A valine on one strand of the target, a beta/gamma crystallin from Roseateles, met the starting 80-residue minibinder with both its backbone and its side chain. All structures and binding effects described here were computed, not measured.

Target: MFRKPYLMIKQLALVAGLVLAASANAQQWDGSNTGQITTIDVTNAENFGFRVYLDGRPLCTNGPAWAYLNGSDSNYKTYVSLLMMARAMDRPVLIYTSKDQYGYCKIGYVSMQG

Starting binder: MLDEIVKSLKIYLYKNGKIVRSFTIKPGEATTKRMLDAVDIFVEAVDNFVDEDISVEVETSNGKYRISSKDGDLKFEKIQ

The two are predicted to dock like this:
Amino acid sequence: MFRKPYLMIKQLALVAGLVLAASANAQQWDGSNTGQITTIDVTNAENFGFRVYLDGRPLCTNGPAWAYLNGSDSNYKTYVSLLMMARAMDRPVLIYTSKDQYGYCKIGYVSMQG
Amino acid sequence: MLDEIVKSLKIYLYKNGKIVRSFTIKPGEATTKRMLDAVDIFVEAVDNFVDEDISVEVETSNGKYRISSKDGDLKFEKIQ
Repeated sequence: MFRKPYLMIKQLALVAGLVLAASANAQQWDGSNTGQITTIDVTNAENFGFRVYLDGRPLCTNGPAWAYLNGSDSNYKTYVSLLMMARAMDRPVLIYTSKDQYGYCKIGYVSMQG
Repeated sequence: MLDEIVKSLKIYLYKNGKIVRSFTIKPGEATTKRMLDAVDIFVEAVDNFVDEDISVEVETSNGKYRISSKDGDLKFEKIQ
């Protein structure tokens, strides 16, 4: 069981909403796709446990129709925040992935579009 | 509730007391605790960057629960 703050004081944010455009130029990518997020699938955090689907097309060469993050992945919280915000706002995303040893598409770059 | 496996989870966003958008997260045999860890990341983003309130409905084998946020406070209630 983890503790959650049940009383939070909102900080007044004077800057507009979440807009993140980040370039991850340090990695070679196996694939990319741009589109609306159609499904977010959540399972065990270390079993490819945050998954996004765009339009059914693979997100890396010969990969499944989803791309993933594990809870221990670098920048996990930022990626999850951006992907869920894009889904909530119906904004397209550009996603680049690296193919892992299991043939799955690991998320390594996200850009909220539109 | 936290150790229960989620059957369904839906997120509602409100502005001025009205639903402005909603979407589902598919549970892949995840516990309520696991699902809420992901939702908490999203709630923080909404609180920091968007002037909208969030409600979450979670169904497990033991019933349906509503989780809401108003001015950053989380409220939990069993609704079925």

That valine, V42, formed backbone hydrogen bonds with binder K26 and G28, and K26 also paired with target I40. From the binder's second strand and first helix, F23, I41 and F42 covered a largely nonpolar helical face of the target, running from Y76 to M89. Each round began from the best design so far, called the parent.

In round 1, P27A/A30E made predicted affinity fall sharply. Binder P27 had grazed target V42 and A30 had rested on target T43, but the variant could not be placed reliably. Loss of proline's rigidity or the added charge may have disturbed the neighbouring backbone bonds.

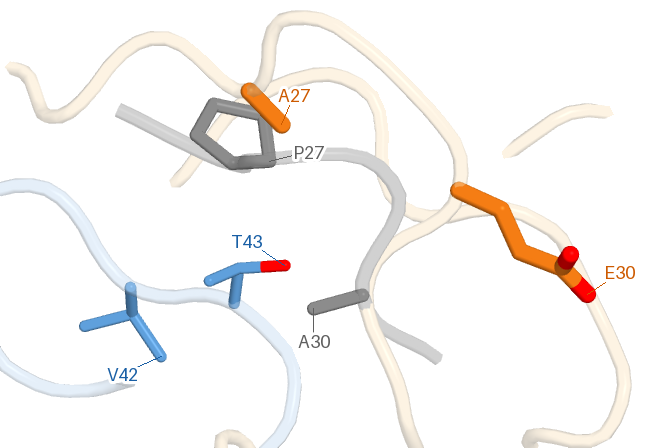
P27A/A30E laid onto the parent's pose, with old side chains in gray, new ones in orange, and target V42 and T43 in blue. Dashes in these pictures mark polar contacts in a single prediction; some don't hold up in repeat predictions, and the text doesn't count them.

Round 2, F49I, was predicted to be harmless but no better, and the parent was kept. The phenylalanine had no stable partner, and the isoleucine only brushed target M85 in a shifted pose, suggesting a peripheral position.

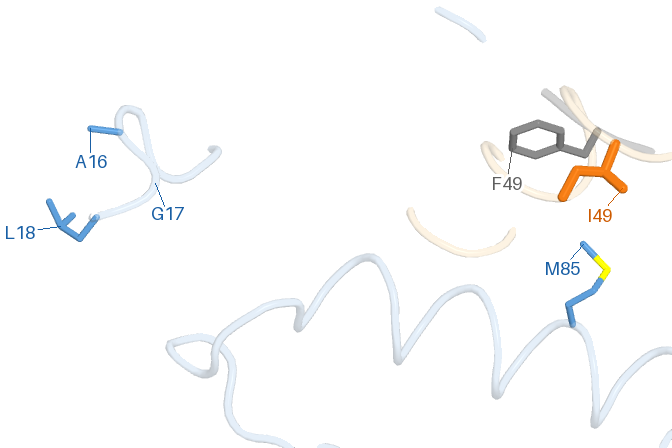
F49I with target A16, G17, L18 and M85.

I41D/G72S, in round 3, was strongly disfavored by the calculation. Binder I41 had lain against target Y76, K77, V80 and S81, while G72 hardly reached target M8. No dependable pose remained. Burying a carboxylate in place of isoleucine seemed the likelier cause, though neither mutation was tested alone.

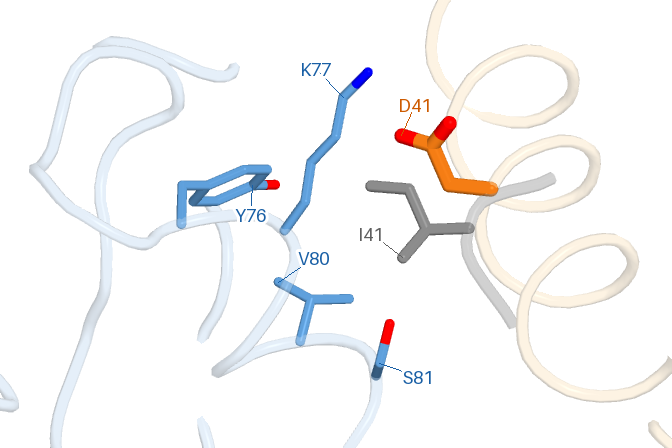
I41D on the parent's pose, with target Y76, K77, V80 and S81.

Round 4 tried F42Y, and predicted affinity decreased steeply. Binder F42 had nestled among target M84, M85 and A88, and adding a hydroxyl left the binding mode uncertain. That polar group would probably have had to shed water without finding a good hydrogen-bond partner.

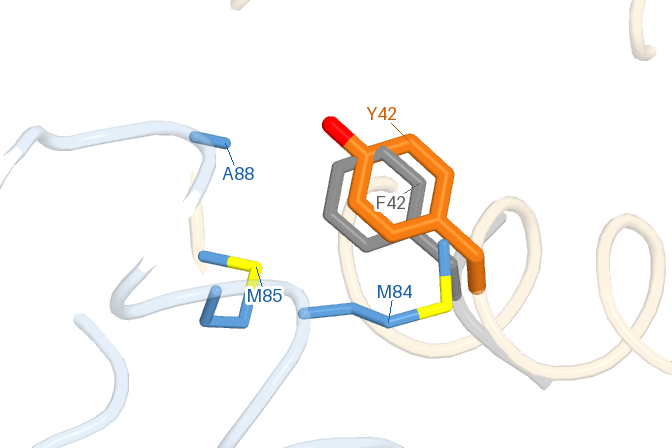
F42Y on the parent's pose, with target M84, M85 and A88.

In round 5, F42L underperformed badly in silico. Leucine kept the position nonpolar, yet no convincing complex formed. Together with the tyrosine result, this suggested that the target's methionine-lined patch suited phenylalanine's size and flat shape as well as its hydrophobicity.

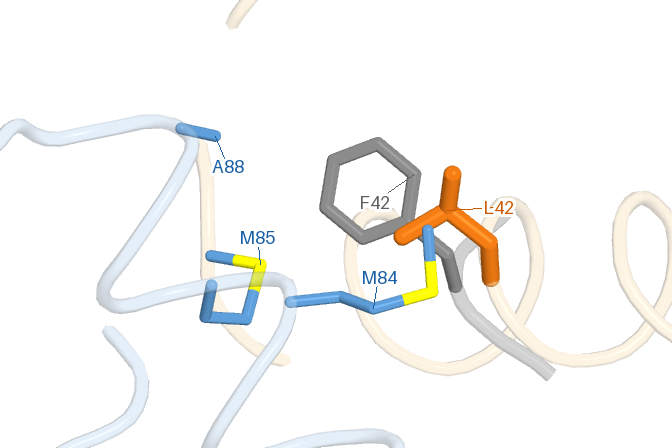
F42L on the parent's pose, with target M84, M85 and A88.

Round 6, R34D, left predicted affinity about level and was not kept. The arginine had touched target V42, T43 and A45 and hydrogen-bonded to the backbone of T43 and G49. In a shifted pose, aspartate retained only a contact with T43, so arginine's network apparently brought little net benefit.

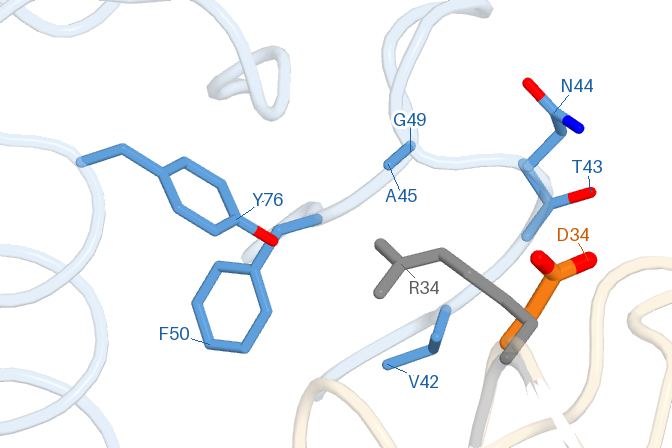
R34D with target V42 through A45, G49, F50 and Y76.

G28A, in round 7, was predicted to be very harmful. The glycine's backbone had hydrogen-bonded to target V42 and T43, and with alanine the binder found no trustworthy placement. The substitution may have unsettled this loop, but the contacts did not show how.

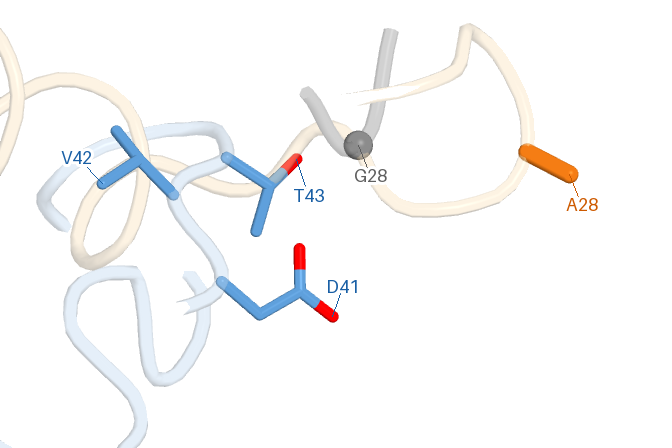
G28A on the parent's pose, with target D41, V42 and T43.

With R34Q in round 8, predicted affinity rose markedly, and the variant became the parent. Glutamine gave up arginine's contacts and settled against target N44. The pose shifted, bringing binder A38 onto target F50. Since aspartate had brought no gain, removing arginine was not enough by itself. A neutral, medium-length side chain may have let the helix seat better.

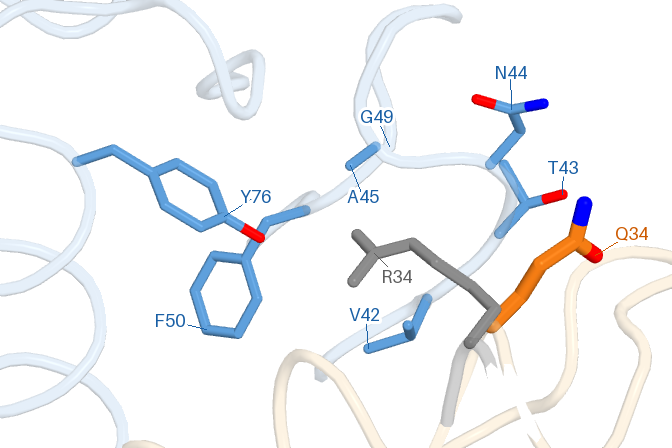
R34Q with target V42 through A45, G49, F50 and Y76.

Round 9 introduced A38V, which outperformed the parent in silico and was carried forward. Valine kept alanine's contacts with target V42 and F50 and also reached M84, plausibly filling a nonpolar gap between the target's strand and helix. Elsewhere, binder A45 gained contact with target M85, while binder A30 eased away from target T43.

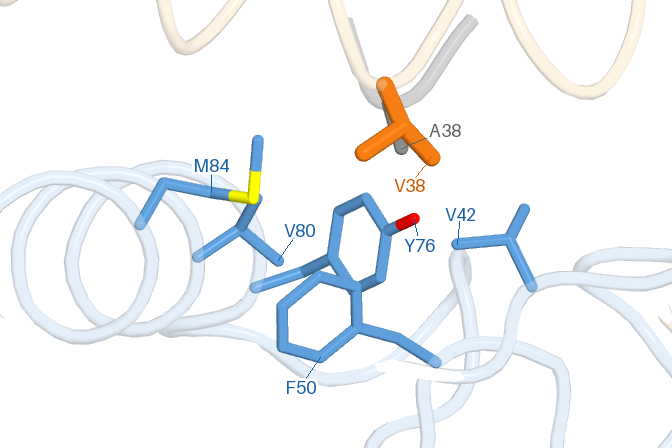
A38V with target V42, F50, Y76, V80 and M84.

In round 10, R21V caused a large decrease in predicted affinity. Arginine had stretched across target A88 and M89, whereas valine reached only A88, and binder A45 lost target M85. A short, branched side chain may have covered this end of the site less well than arginine's long, flexible one.

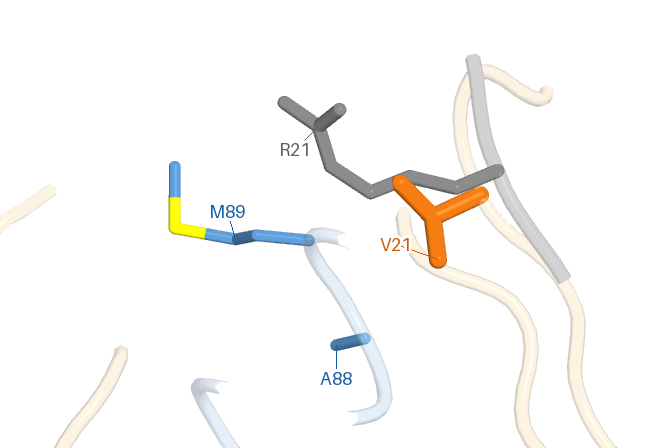
R21V with target A88 and M89.

Round 11 paired I25V/G28K, which the calculation favored, making it the new parent. Binder V25 kept target V42 but gave up isoleucine's contacts with I40 and M84. Binder K28 preserved the backbone bonds to target V42 and T43, and lay against D41 where glycine had made a hydrogen bond. Lysine's positive charge may have suited that acidic neighbour, offering something alanine could not, although no salt bridge appeared. Glycine was evidently not essential in this background, but the gain could not be assigned to either mutation alone.

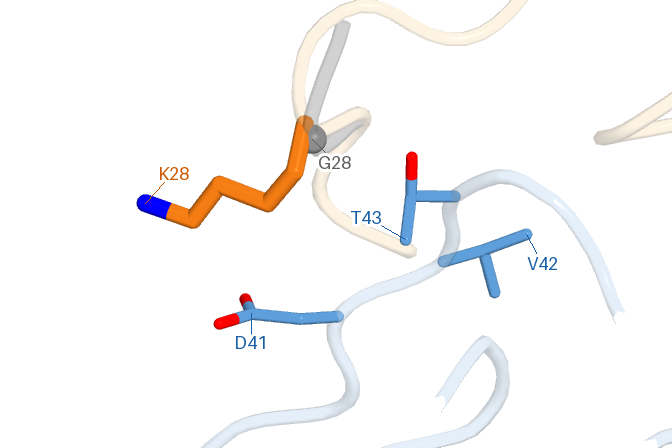
G28K with target D41, V42 and T43.

K26E, in round 12, was predicted to be neutral and was not adopted. Like lysine, glutamate touched target T39 and D41 and bonded through its backbone to I40 and V42. Binder E44 gained a salt bridge to target K77, while binder A45 lost target M85. Tolerance of a charge reversal suggested that position 26 worked mainly through its backbone.

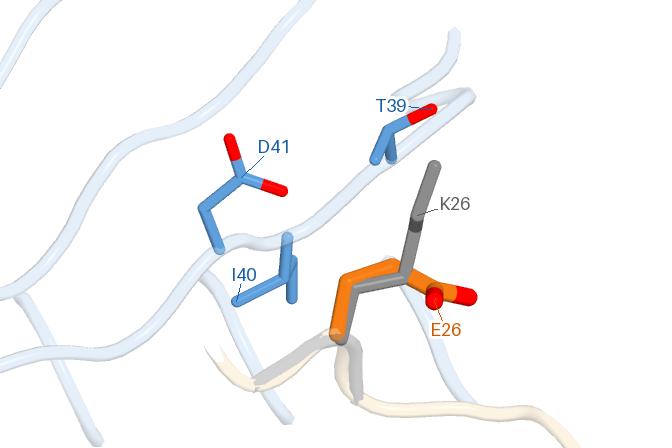
K26E with target T39, I40 and D41.

Round 13 tested R21F/A30I, and predicted affinity fell far below the parent's. Binder F21 touched target A88 and M89, where arginine by then met only A88, and I30 pressed on target V42 and T43, which alanine had only skimmed. However, binder Q34, V38 and A45 lost target N44, M84 and M85, respectively. Added bulk at one or both sites may have nudged the helix out of place.

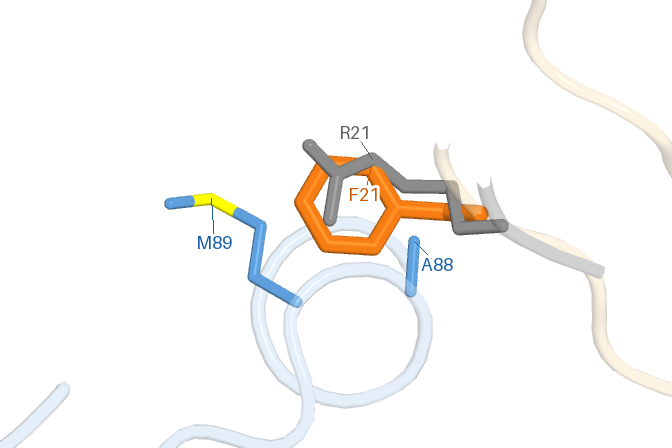
R21F with target A88 and M89.

In round 14, K26E/E29G made no appreciable difference in silico, so the parent stood. Binder E26 kept the backbone bonds and the contact with target D41 but lost T39. Glycine at 29 dropped a faint contact with target T43, and binder A45 again left target M85. These side-chain contacts seemed dispensable while the strand pairing held.

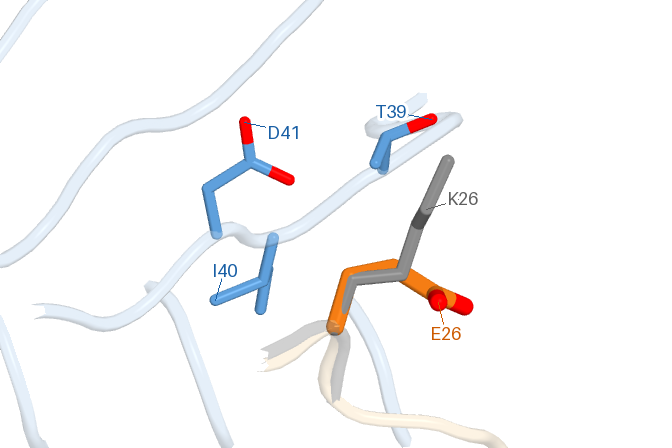
K26E with target T39, I40 and D41, the parent laid onto the variant's pose.

Round 15, D51G, was heavily disfavored by the calculation. Neither residue at this loop position made lasting contact with the target. Binder R21 gained a hydrogen bond to the backbone of target A88, and binder A45 lost target M85, as it had in neutral rounds. The contacts did not explain the result, though glycine may have loosened the binder's own fold.

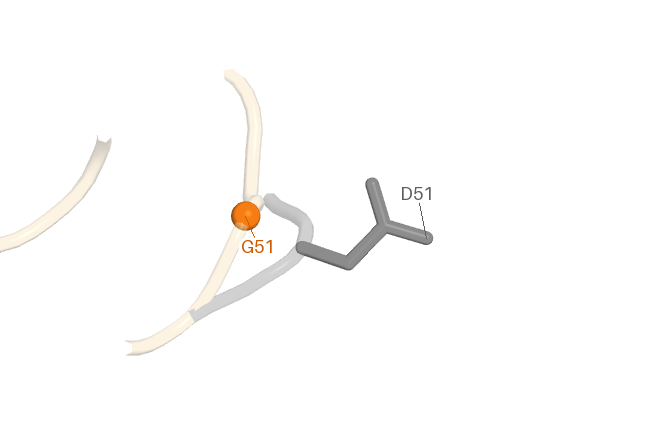
D51G, with no target residue near enough to be drawn.

With F76L in round 16, predicted affinity was essentially unchanged, and the parent was retained. Neither side chain on the binder's fifth strand engaged the target steadily, which probably explained the tolerance.

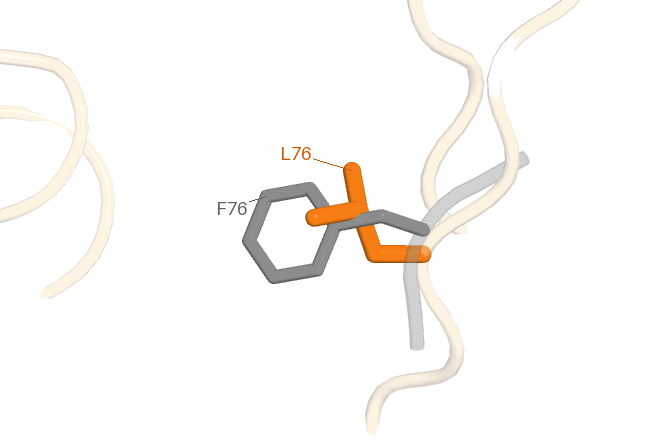
F76L, with no target residue near enough to be drawn.

Round 17, F23W/P27R, was predicted to be severely harmful. Binder F23 had fitted against target M84, R87 and A88, and P27 had lightly touched target V42, but the variant's position could not be determined with confidence. Tryptophan may have been too large, or replacing proline may have disturbed the strand. Both variants lacking P27 lost a reliable pose, but each carried a second mutation.

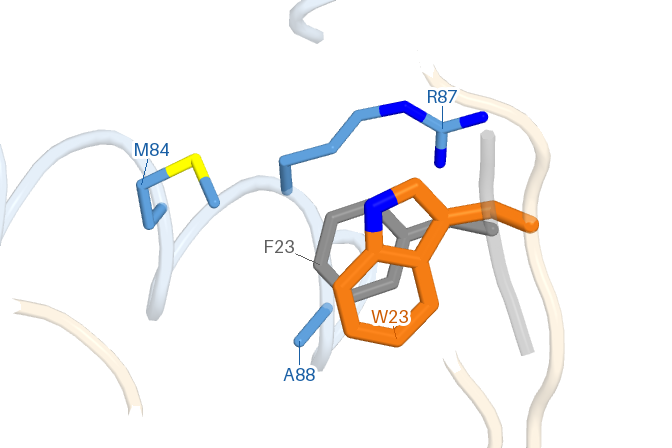
F23W on the parent's pose, with target M84, R87 and A88.

The best design was the round 11 variant, carrying I25V/G28K/R34Q/A38V. It far outperformed the starting binder in silico, and its interface was predicted with confidence.

Final binder: MLDEIVKSLKIYLYKNGKIVRSFTVKPKEATTKQMLDVVDIFVEAVDNFVDEDISVEVETSNGKYRISSKDGDLKFEKIQ

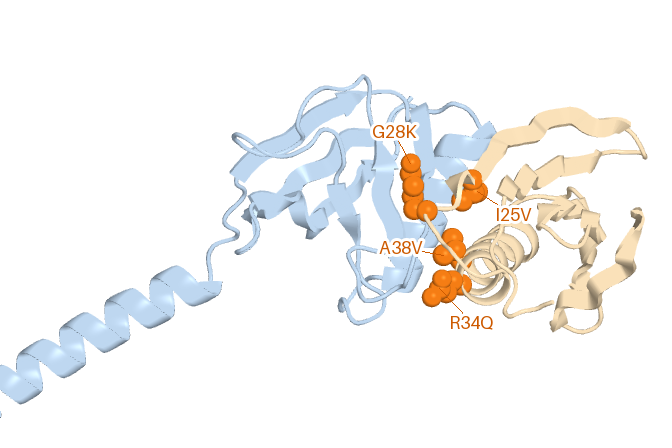
The whole final complex, with the target in pale blue, the binder in pale orange, and side chains that differ from the start as orange spheres.

Against this target, the predictions favored a binder that paired its backbone with the target's strand and laid closely fitting nonpolar side chains on the adjacent helical face. Binder positions 26 and 28 supplied the hydrogen bonds to target I40, V42 and T43. Position 26 accepted either charge, and lysine at 28 was favored together with valine at 25. The nonpolar interface rested on binder F23 and F42 around target M84 and A88, binder I41 against target Y76 and V80, and binder V38 spanning target V42, F50 and M84. Binder M35 and V50 added cover over target V42 and M89, respectively. At the margins, the calculation preferred neutral glutamine at binder position 34 and long arginine at 21.

The predictions argued against tyrosine or leucine at binder position 42, valine at 21, alanine at 28 and glycine at 51. Less certainly, because the mutations came in pairs, they also disfavored a charge at 41, larger side chains at 23 or 30, an aromatic ring at 21 and replacement of P27.